The target is a DUF2188 domain-containing protein from the Pseudomonadaceae, and the sequence used here may be just one domain of it. The site in question takes in a stretch of strand, the face of a helix and the loops next to them. Our binder is a nanobody, with three variable loops called CDR1, CDR2 and CDR3.

The target sequence is: MDKYHVNPTPMGWELTDQQSQETVLRTLTKDEMFTGLDSLMEGKTASVEVYDRHGTLEEERPYPGSSHPVSTR

The nanobody starts as: QVQLQESGGGLVQPGGSLRLSCAASGLISIYNIMSWYRQAPGKERELVATTVSTTGYTQYADSVKGRFTISRDNAKNTVSLQMNSLKPEDTAVYYCNLKEILGSTVGNYWGQGTQVTVSS

Residues are numbered sequentially along each chain, without an antibody numbering scheme. Every structure and outcome here is a computer prediction, and none has been tested at the bench.

In the starting model, the nanobody's CDR2 lies along the target's strand around Val24 and Leu25, while CDR1 reaches the helix at Leu40 and CDR3 meets it around Thr35. Each mutant carries one substitution and is compared with the current lead, the best design so far.

How does changing the nanobody's isoleucine 33 to alanine affect affinity for the target? The prediction is that it lowers it sharply. In the starting design, this CDR1 side chain rests against the target's Leu40, one hydrophobic group on another. With alanine, the model finds no convincing way to dock the nanobody. A lone methyl group probably cannot reach the leucine, which suggests that the contact helps seat the whole binder. Ile33 stays.

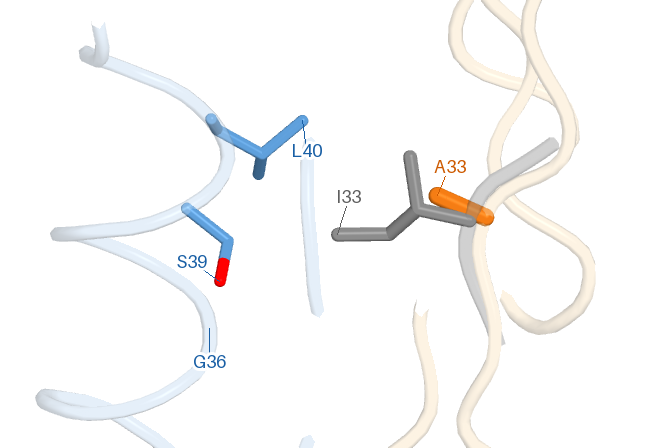
Isoleucine 33 to alanine, laid onto the earlier pose, with the old side chain in gray, the new one in orange and the target's Gly36, Ser39 and Leu40 in blue. Throughout, dashed lines are the polar contacts of just the one model drawn; only those that persist from model to model count as bonds in the text.

Does serine 104 to asparagine, in CDR3, favour binding or disfavour it? Neither, the model suggests. Serine only brushes Asp31 and Thr35 on the target's helix, whereas the longer asparagine settles against Asp31. A new contact need not bring a gain: a polar group at the rim may give up as much in contact with water as it receives from the target. The lead keeps its serine.

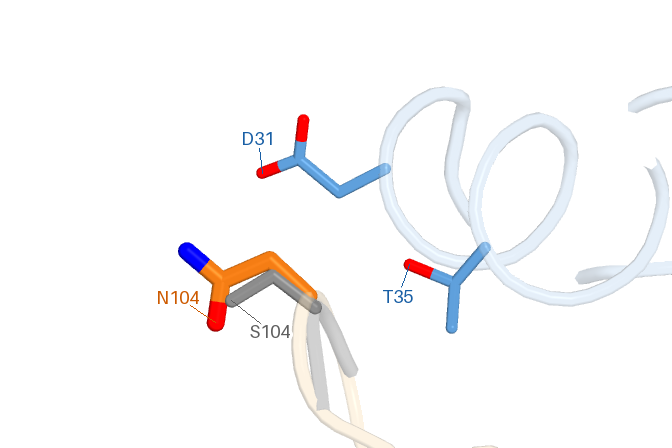
Serine 104 to asparagine, shown with the target's Asp31 and Thr35.

Is binding better after tyrosine 31 to threonine, or not? Far better, by prediction. The CDR1 tyrosine grazes the target's Arg26, Thr27, Leu28 and Glu32, and threonine makes similarly faint contact with Leu25, Arg26 and Thr27. These contacts do not explain so large a gain. Perhaps the ring is awkward to accommodate here, and a compact side chain lets the loop sit more comfortably. This mutant becomes the current lead.

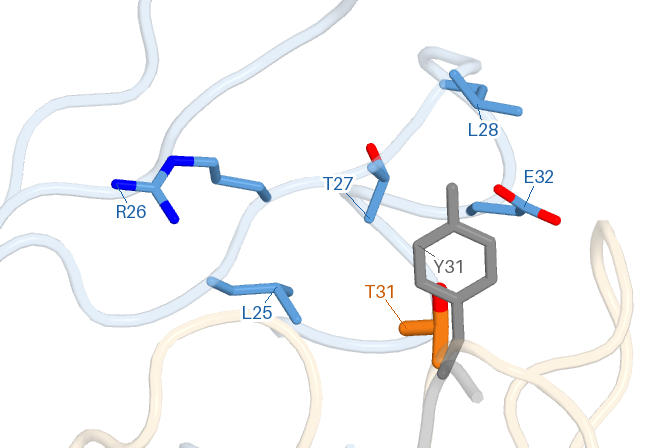
Tyrosine 31 to threonine, beside target residues Leu25 through Leu28 and Glu32.

How does threonine 54 to tyrosine, in CDR2, change affinity? It probably leaves it unchanged, according to the model. Threonine hydrogen-bonds with the target's Arg26, with backbone atoms on both sides taking part, and tyrosine replaces this with packing against the same arginine.

Nearby, the nanobody's Tyr57 gains packing on the target's Asp17, and its Gln59 gains a hydrogen bond to Tyr4 and packing on Lys44. In exchange, its Val52 leaves Leu25, and its Thr55 loses both a bond to the Thr23 backbone and contact with Arg26. The gains and losses appear to cancel, and Thr54 remains.

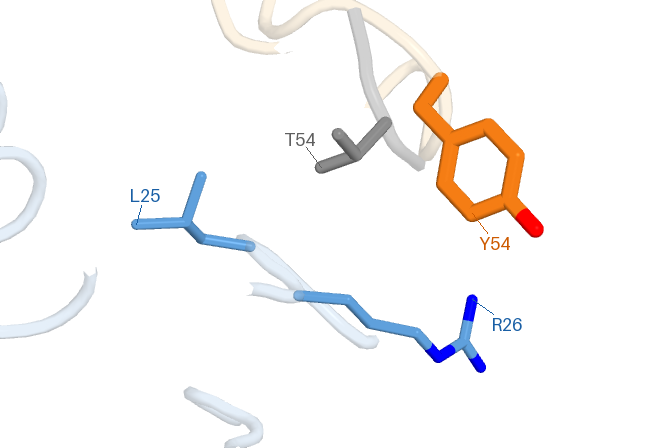
Threonine 54 to tyrosine, with the target's Leu25 and Arg26.

Does isoleucine 101 to methionine favour binding or disfavour it? The calculation says it disfavours it. Both side chains lie on the target's helix at Glu32, Thr35 and Gly36. In the mutant, the nanobody's Val106 also meets Thr35, while its Tyr57 loses a hydrogen bond to Asp17. Since the partners of this CDR3 position are unchanged, shape may be the issue. A glycine leaves a shallow hollow on a helix, which branched isoleucine may fill more snugly than flexible methionine. Ile101 is retained.

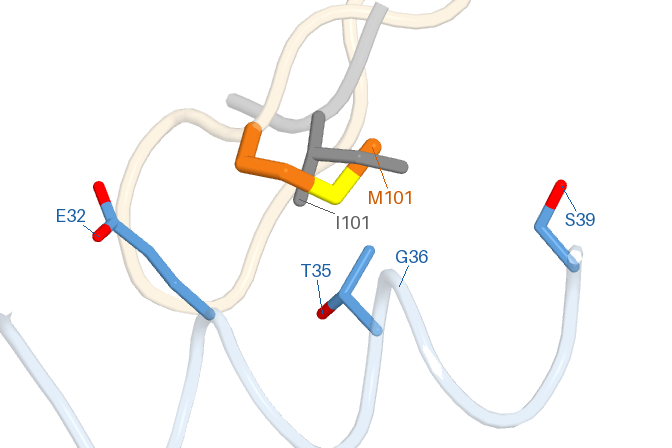
Isoleucine 101 to methionine, against the target's Glu32, Thr35, Gly36 and Ser39.

Is binding better after tyrosine 57 to arginine, or not? No, it is predicted to be much worse. This CDR2 tyrosine lies against the target's Glu22 and Val24 and hydrogen-bonds to Asp17. With acidic residues so close, arginine might look attractive, yet the mutant has no reliably placed complex. The likely lesson is that a broad, fairly rigid ring supplies packing that a flexible charged chain cannot replace. The tyrosine stays.

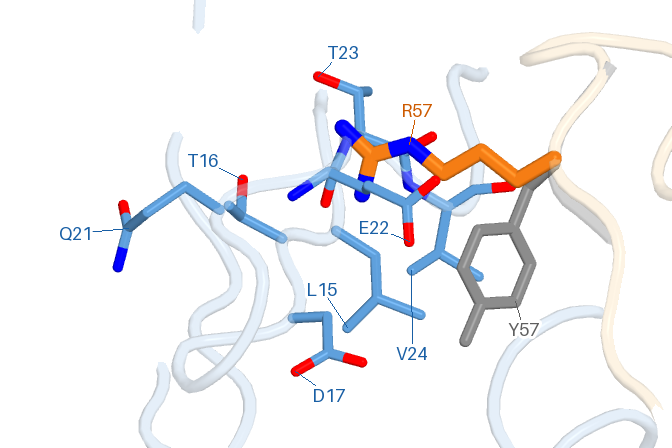
Tyrosine 57 to arginine, superimposed on the earlier pose near the target's Asp17, Glu22, Thr23 and Val24.

How does threonine 55 to asparagine change affinity? It is expected to lower it greatly. In CDR2, Thr55 hydrogen-bonds to the target's backbone at Thr23 and Val24, and also fits against the stretch from Thr23 to Arg26. Asparagine keeps the backbone bonds but loses the packing, and the bond from the nanobody's Tyr57 to Asp17 disappears too. Hydrogen bonding alone seems insufficient here, and threonine's branched shape and methyl group probably provide the close fit. We keep Thr55.

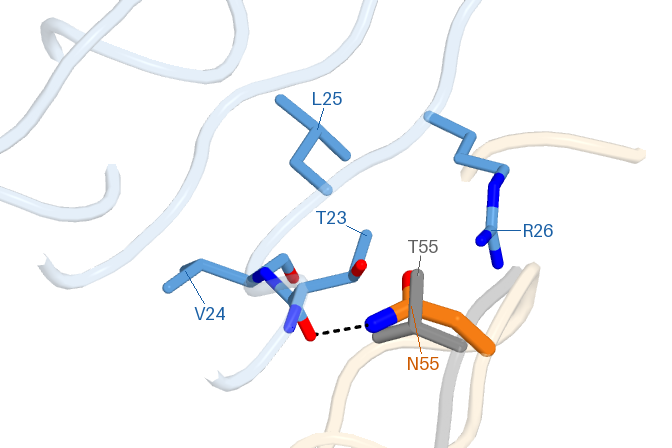
Threonine 55 to asparagine, alongside target residues Thr23 through Arg26.

Does glutamine 59 to glutamate favour binding or disfavour it? It favours it, in the model. The two side chains have almost the same shape, but glutamate is negatively charged, so a hydrogen bond from this CDR2 position to the target's Lys44 becomes a salt bridge. The nanobody's Thr55 loses its bond to the Thr23 backbone, and its Tyr57 loses the bond to Asp17. The charge pairing apparently outweighs those losses. Glu59 joins Thr31 in the current lead.

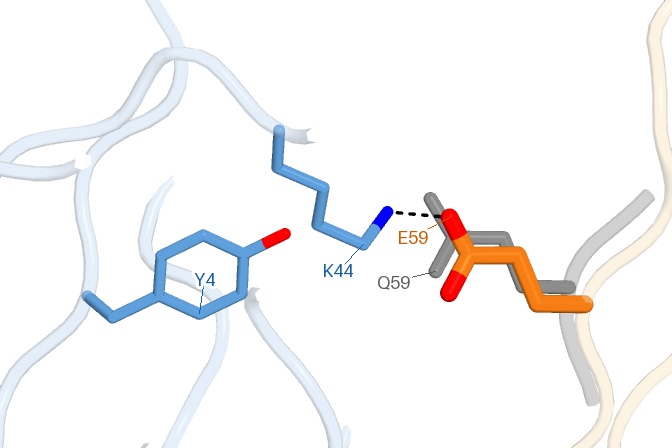
Glutamine 59 to glutamate, with the target's Tyr4 and Lys44.

Is binding better after glycine 103 to lysine, or not? It is not; the computed result is worse. This CDR3 glycine uses its backbone to hydrogen-bond with the target's Glu32 and Thr35. Lysine preserves the bond to Thr35, loses the one to Glu32, and forms no salt bridge with the acidic residues nearby. Having no side chain may be what lets glycine bring the loop so close to the helix. Gly103 remains.

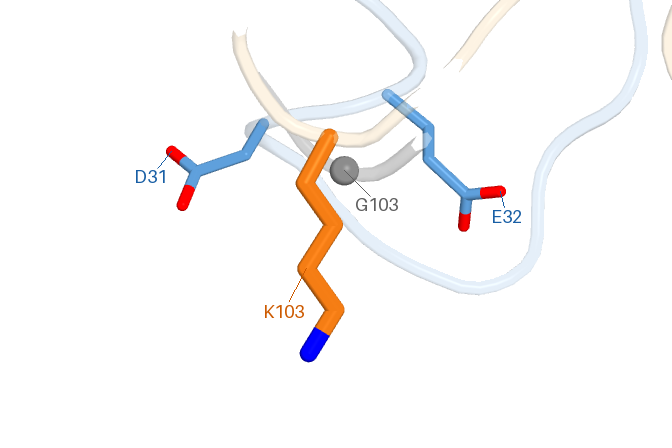
Glycine 103 to lysine, near the target's Asp31 and Glu32.

How does leucine 102 to tyrosine change affinity? The prediction leaves it about where it was. Leucine makes only glancing contact with the target's Glu32, and the same is true of tyrosine. Although its CDR3 neighbours both engage the helix, this side chain seems to lie mostly outside the interface, where a ring has little to add. The leucine is kept.

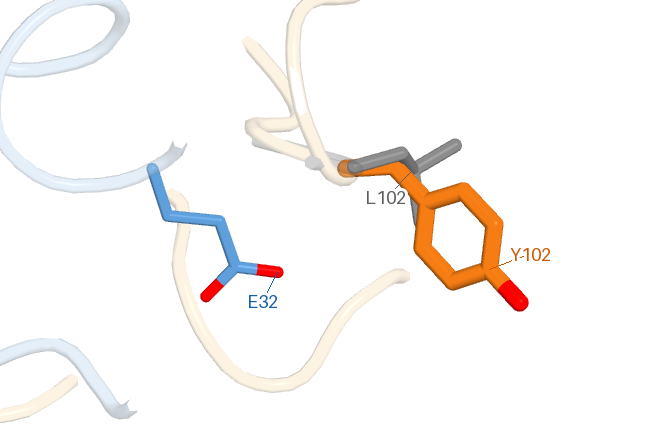
Leucine 102 to tyrosine, with the target's Glu32.

Does isoleucine 30 to arginine, in CDR1, favour binding or disfavour it? Favours it, the model says. Isoleucine has no lasting contact with the target, and arginine just skims Leu28, which hardly accounts for the improvement. A charged residue may suit an exposed position better, or may feel a distant attraction to the acidic target, but no salt bridge appears to support that idea. Arg30 is carried forward with Thr31 and Glu59.

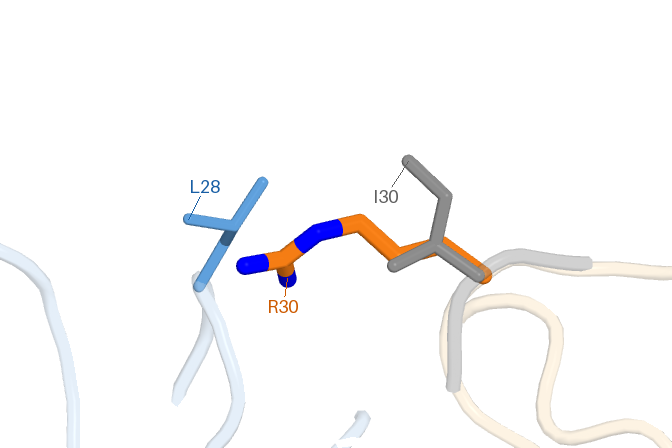
Isoleucine 30 to arginine, with the target's Leu28.

Is binding better after asparagine 108 to aspartate, or not? No, it is predicted to be worse. Neither residue makes persistent contact with the target from this CDR3 position, so the contacts offer no explanation. The added negative charge might alter the loop's shape or be repelled by the target's acidic groups from a distance. Asn108 stays.

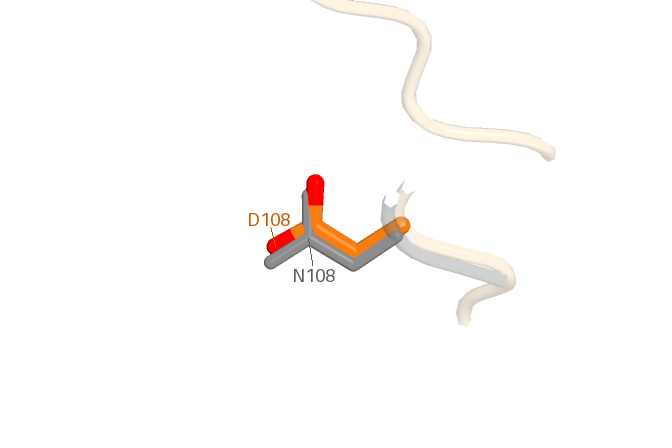
Asparagine 108 to aspartate, with no target residue close enough to be drawn.

How does lysine 99 to histidine change affinity? It probably lowers it severely, as the model can no longer settle on a bound arrangement. The lysine, at the start of CDR3, only lightly touches the target's Ser39 and Glu42, so the size of the effect is not obvious from its contacts. Histidine is shorter and mostly neutral, and might lose an attraction to Glu42 or support the loop less well. The lead keeps Lys99.

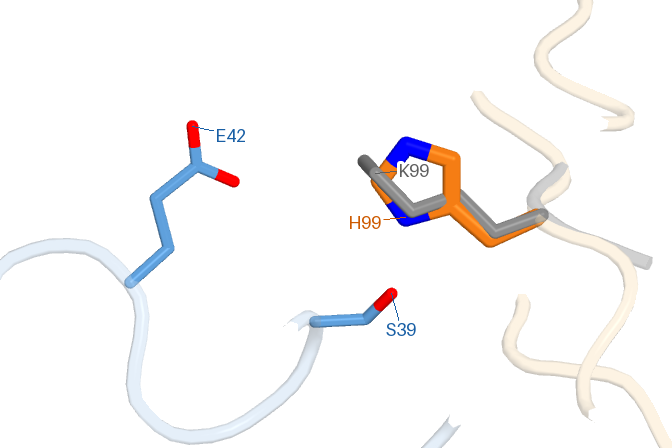
Lysine 99 to histidine, overlaid on the earlier pose beside the target's Ser39 and Glu42.

Does tyrosine 57 to methionine favour binding or disfavour it? It is predicted to disfavour it. In the current lead, the ring covers the target's Glu22 and Val24, while methionine reaches only Val24. This is a milder setback than with arginine, perhaps because methionine preserves some hydrophobic packing. Both results point to the ring's breadth as useful, especially since this lead already lacks the bond to Asp17. Tyr57 remains.

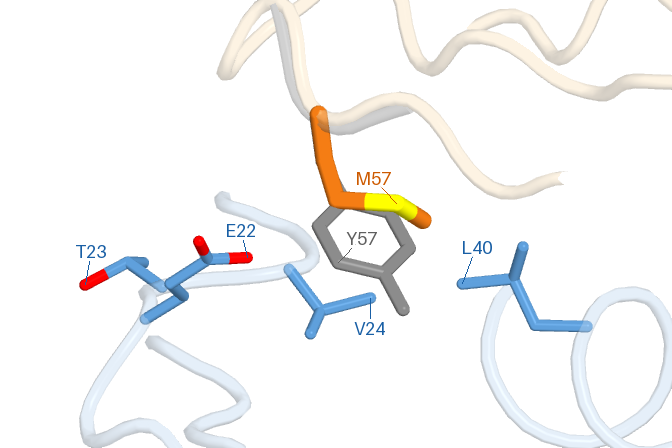
Tyrosine 57 to methionine, with the target's Glu22, Thr23, Val24 and Leu40.

Is binding better after glutamate 59 to tyrosine, or not? Far worse, by the calculation. Tyrosine leans against the target's Lys44, but the salt bridge is gone. Other contacts shift as well: the nanobody's Ile33 meets Ser39, its Leu47 meets Lys44, and its Tyr57 regains the bond to Asp17. Meanwhile its Val52 parts from Leu25 and Leu40, and its Thr54 loses a bond to the Arg26 backbone. The ring seems both to forfeit the charge pairing and to displace CDR2 from its hydrophobic seat. Glu59 is retained.

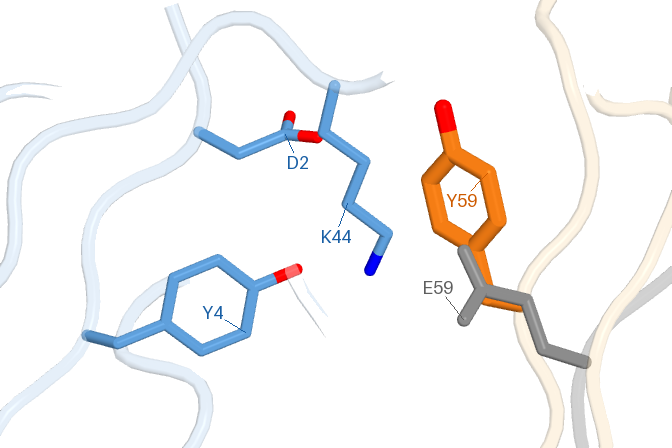
Glutamate 59 to tyrosine, with the target's Asp2, Tyr4 and Lys44.

How does isoleucine 101 to asparagine change affinity? The model suggests a steep fall. Isoleucine sits on the target's Glu32, Thr35 and Gly36, whereas the asparagine mutant yields no trustworthy pose. A polar amide is probably costly to bury on this patch of helix. Together with the smaller loss for methionine, this suggests that both hydrophobic character and shape matter. Ile101 stays.

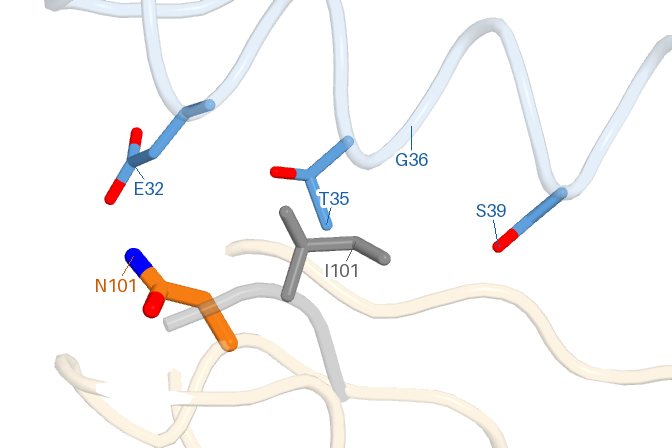
Isoleucine 101 to asparagine, placed on the earlier pose against the target's Glu32, Thr35, Gly36 and Ser39.

The best design overall therefore combines tyrosine 31 to threonine, glutamine 59 to glutamate and isoleucine 30 to arginine. It is predicted to bind far better than the starting nanobody, and its interface is modelled with confidence.

Its sequence is: QVQLQESGGGLVQPGGSLRLSCAASGLISRTNIMSWYRQAPGKERELVATTVSTTGYTEYADSVKGRFTISRDNAKNTVSLQMNSLKPEDTAVYYCNLKEILGSTVGNYWGQGTQVTVSS

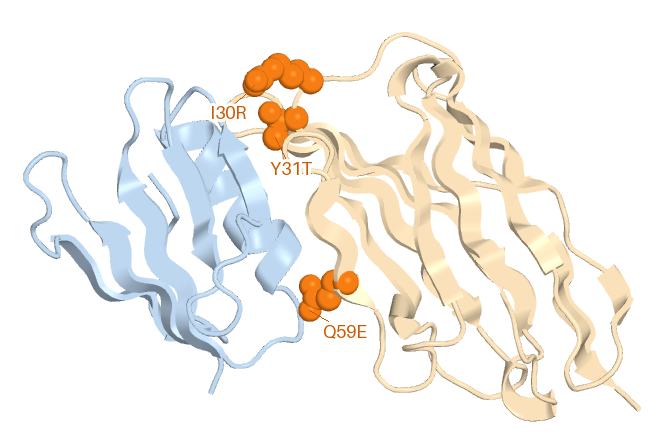
The whole final complex, with the target in pale blue, the nanobody in pale orange and the side chains that differ from the start as orange spheres.

So what does this target want from a binder? The predictions favour branched hydrophobic side chains at the centre, with the nanobody's Ile33 on the target's Leu40, Val52 across Leu25 and Leu40, and Ile101 over Gly36 and its neighbours. Along the strand, they favour a threonine at binder position 55 that both packs and bonds to the backbone, and an aromatic ring at 57 covering Glu22 and Val24. Thr54 engages the target's Arg26, though tyrosine does about as well. An acidic residue at 59 pairs with the target's Lys44, and glycine at 103 bonds to the helix through its backbone.

At the margins, the predictions prefer Arg30, a compact Thr31, Lys99 and a neutral Asn108, for reasons the contacts leave unclear, while positions 102 and 104 tolerate the changes tried. They argue against shrinking Ile33, putting an amide at 55 or 101, replacing Tyr57 or Ile101 with a flexible chain, placing a ring at 59, or adding a charge at the expense of a close fit.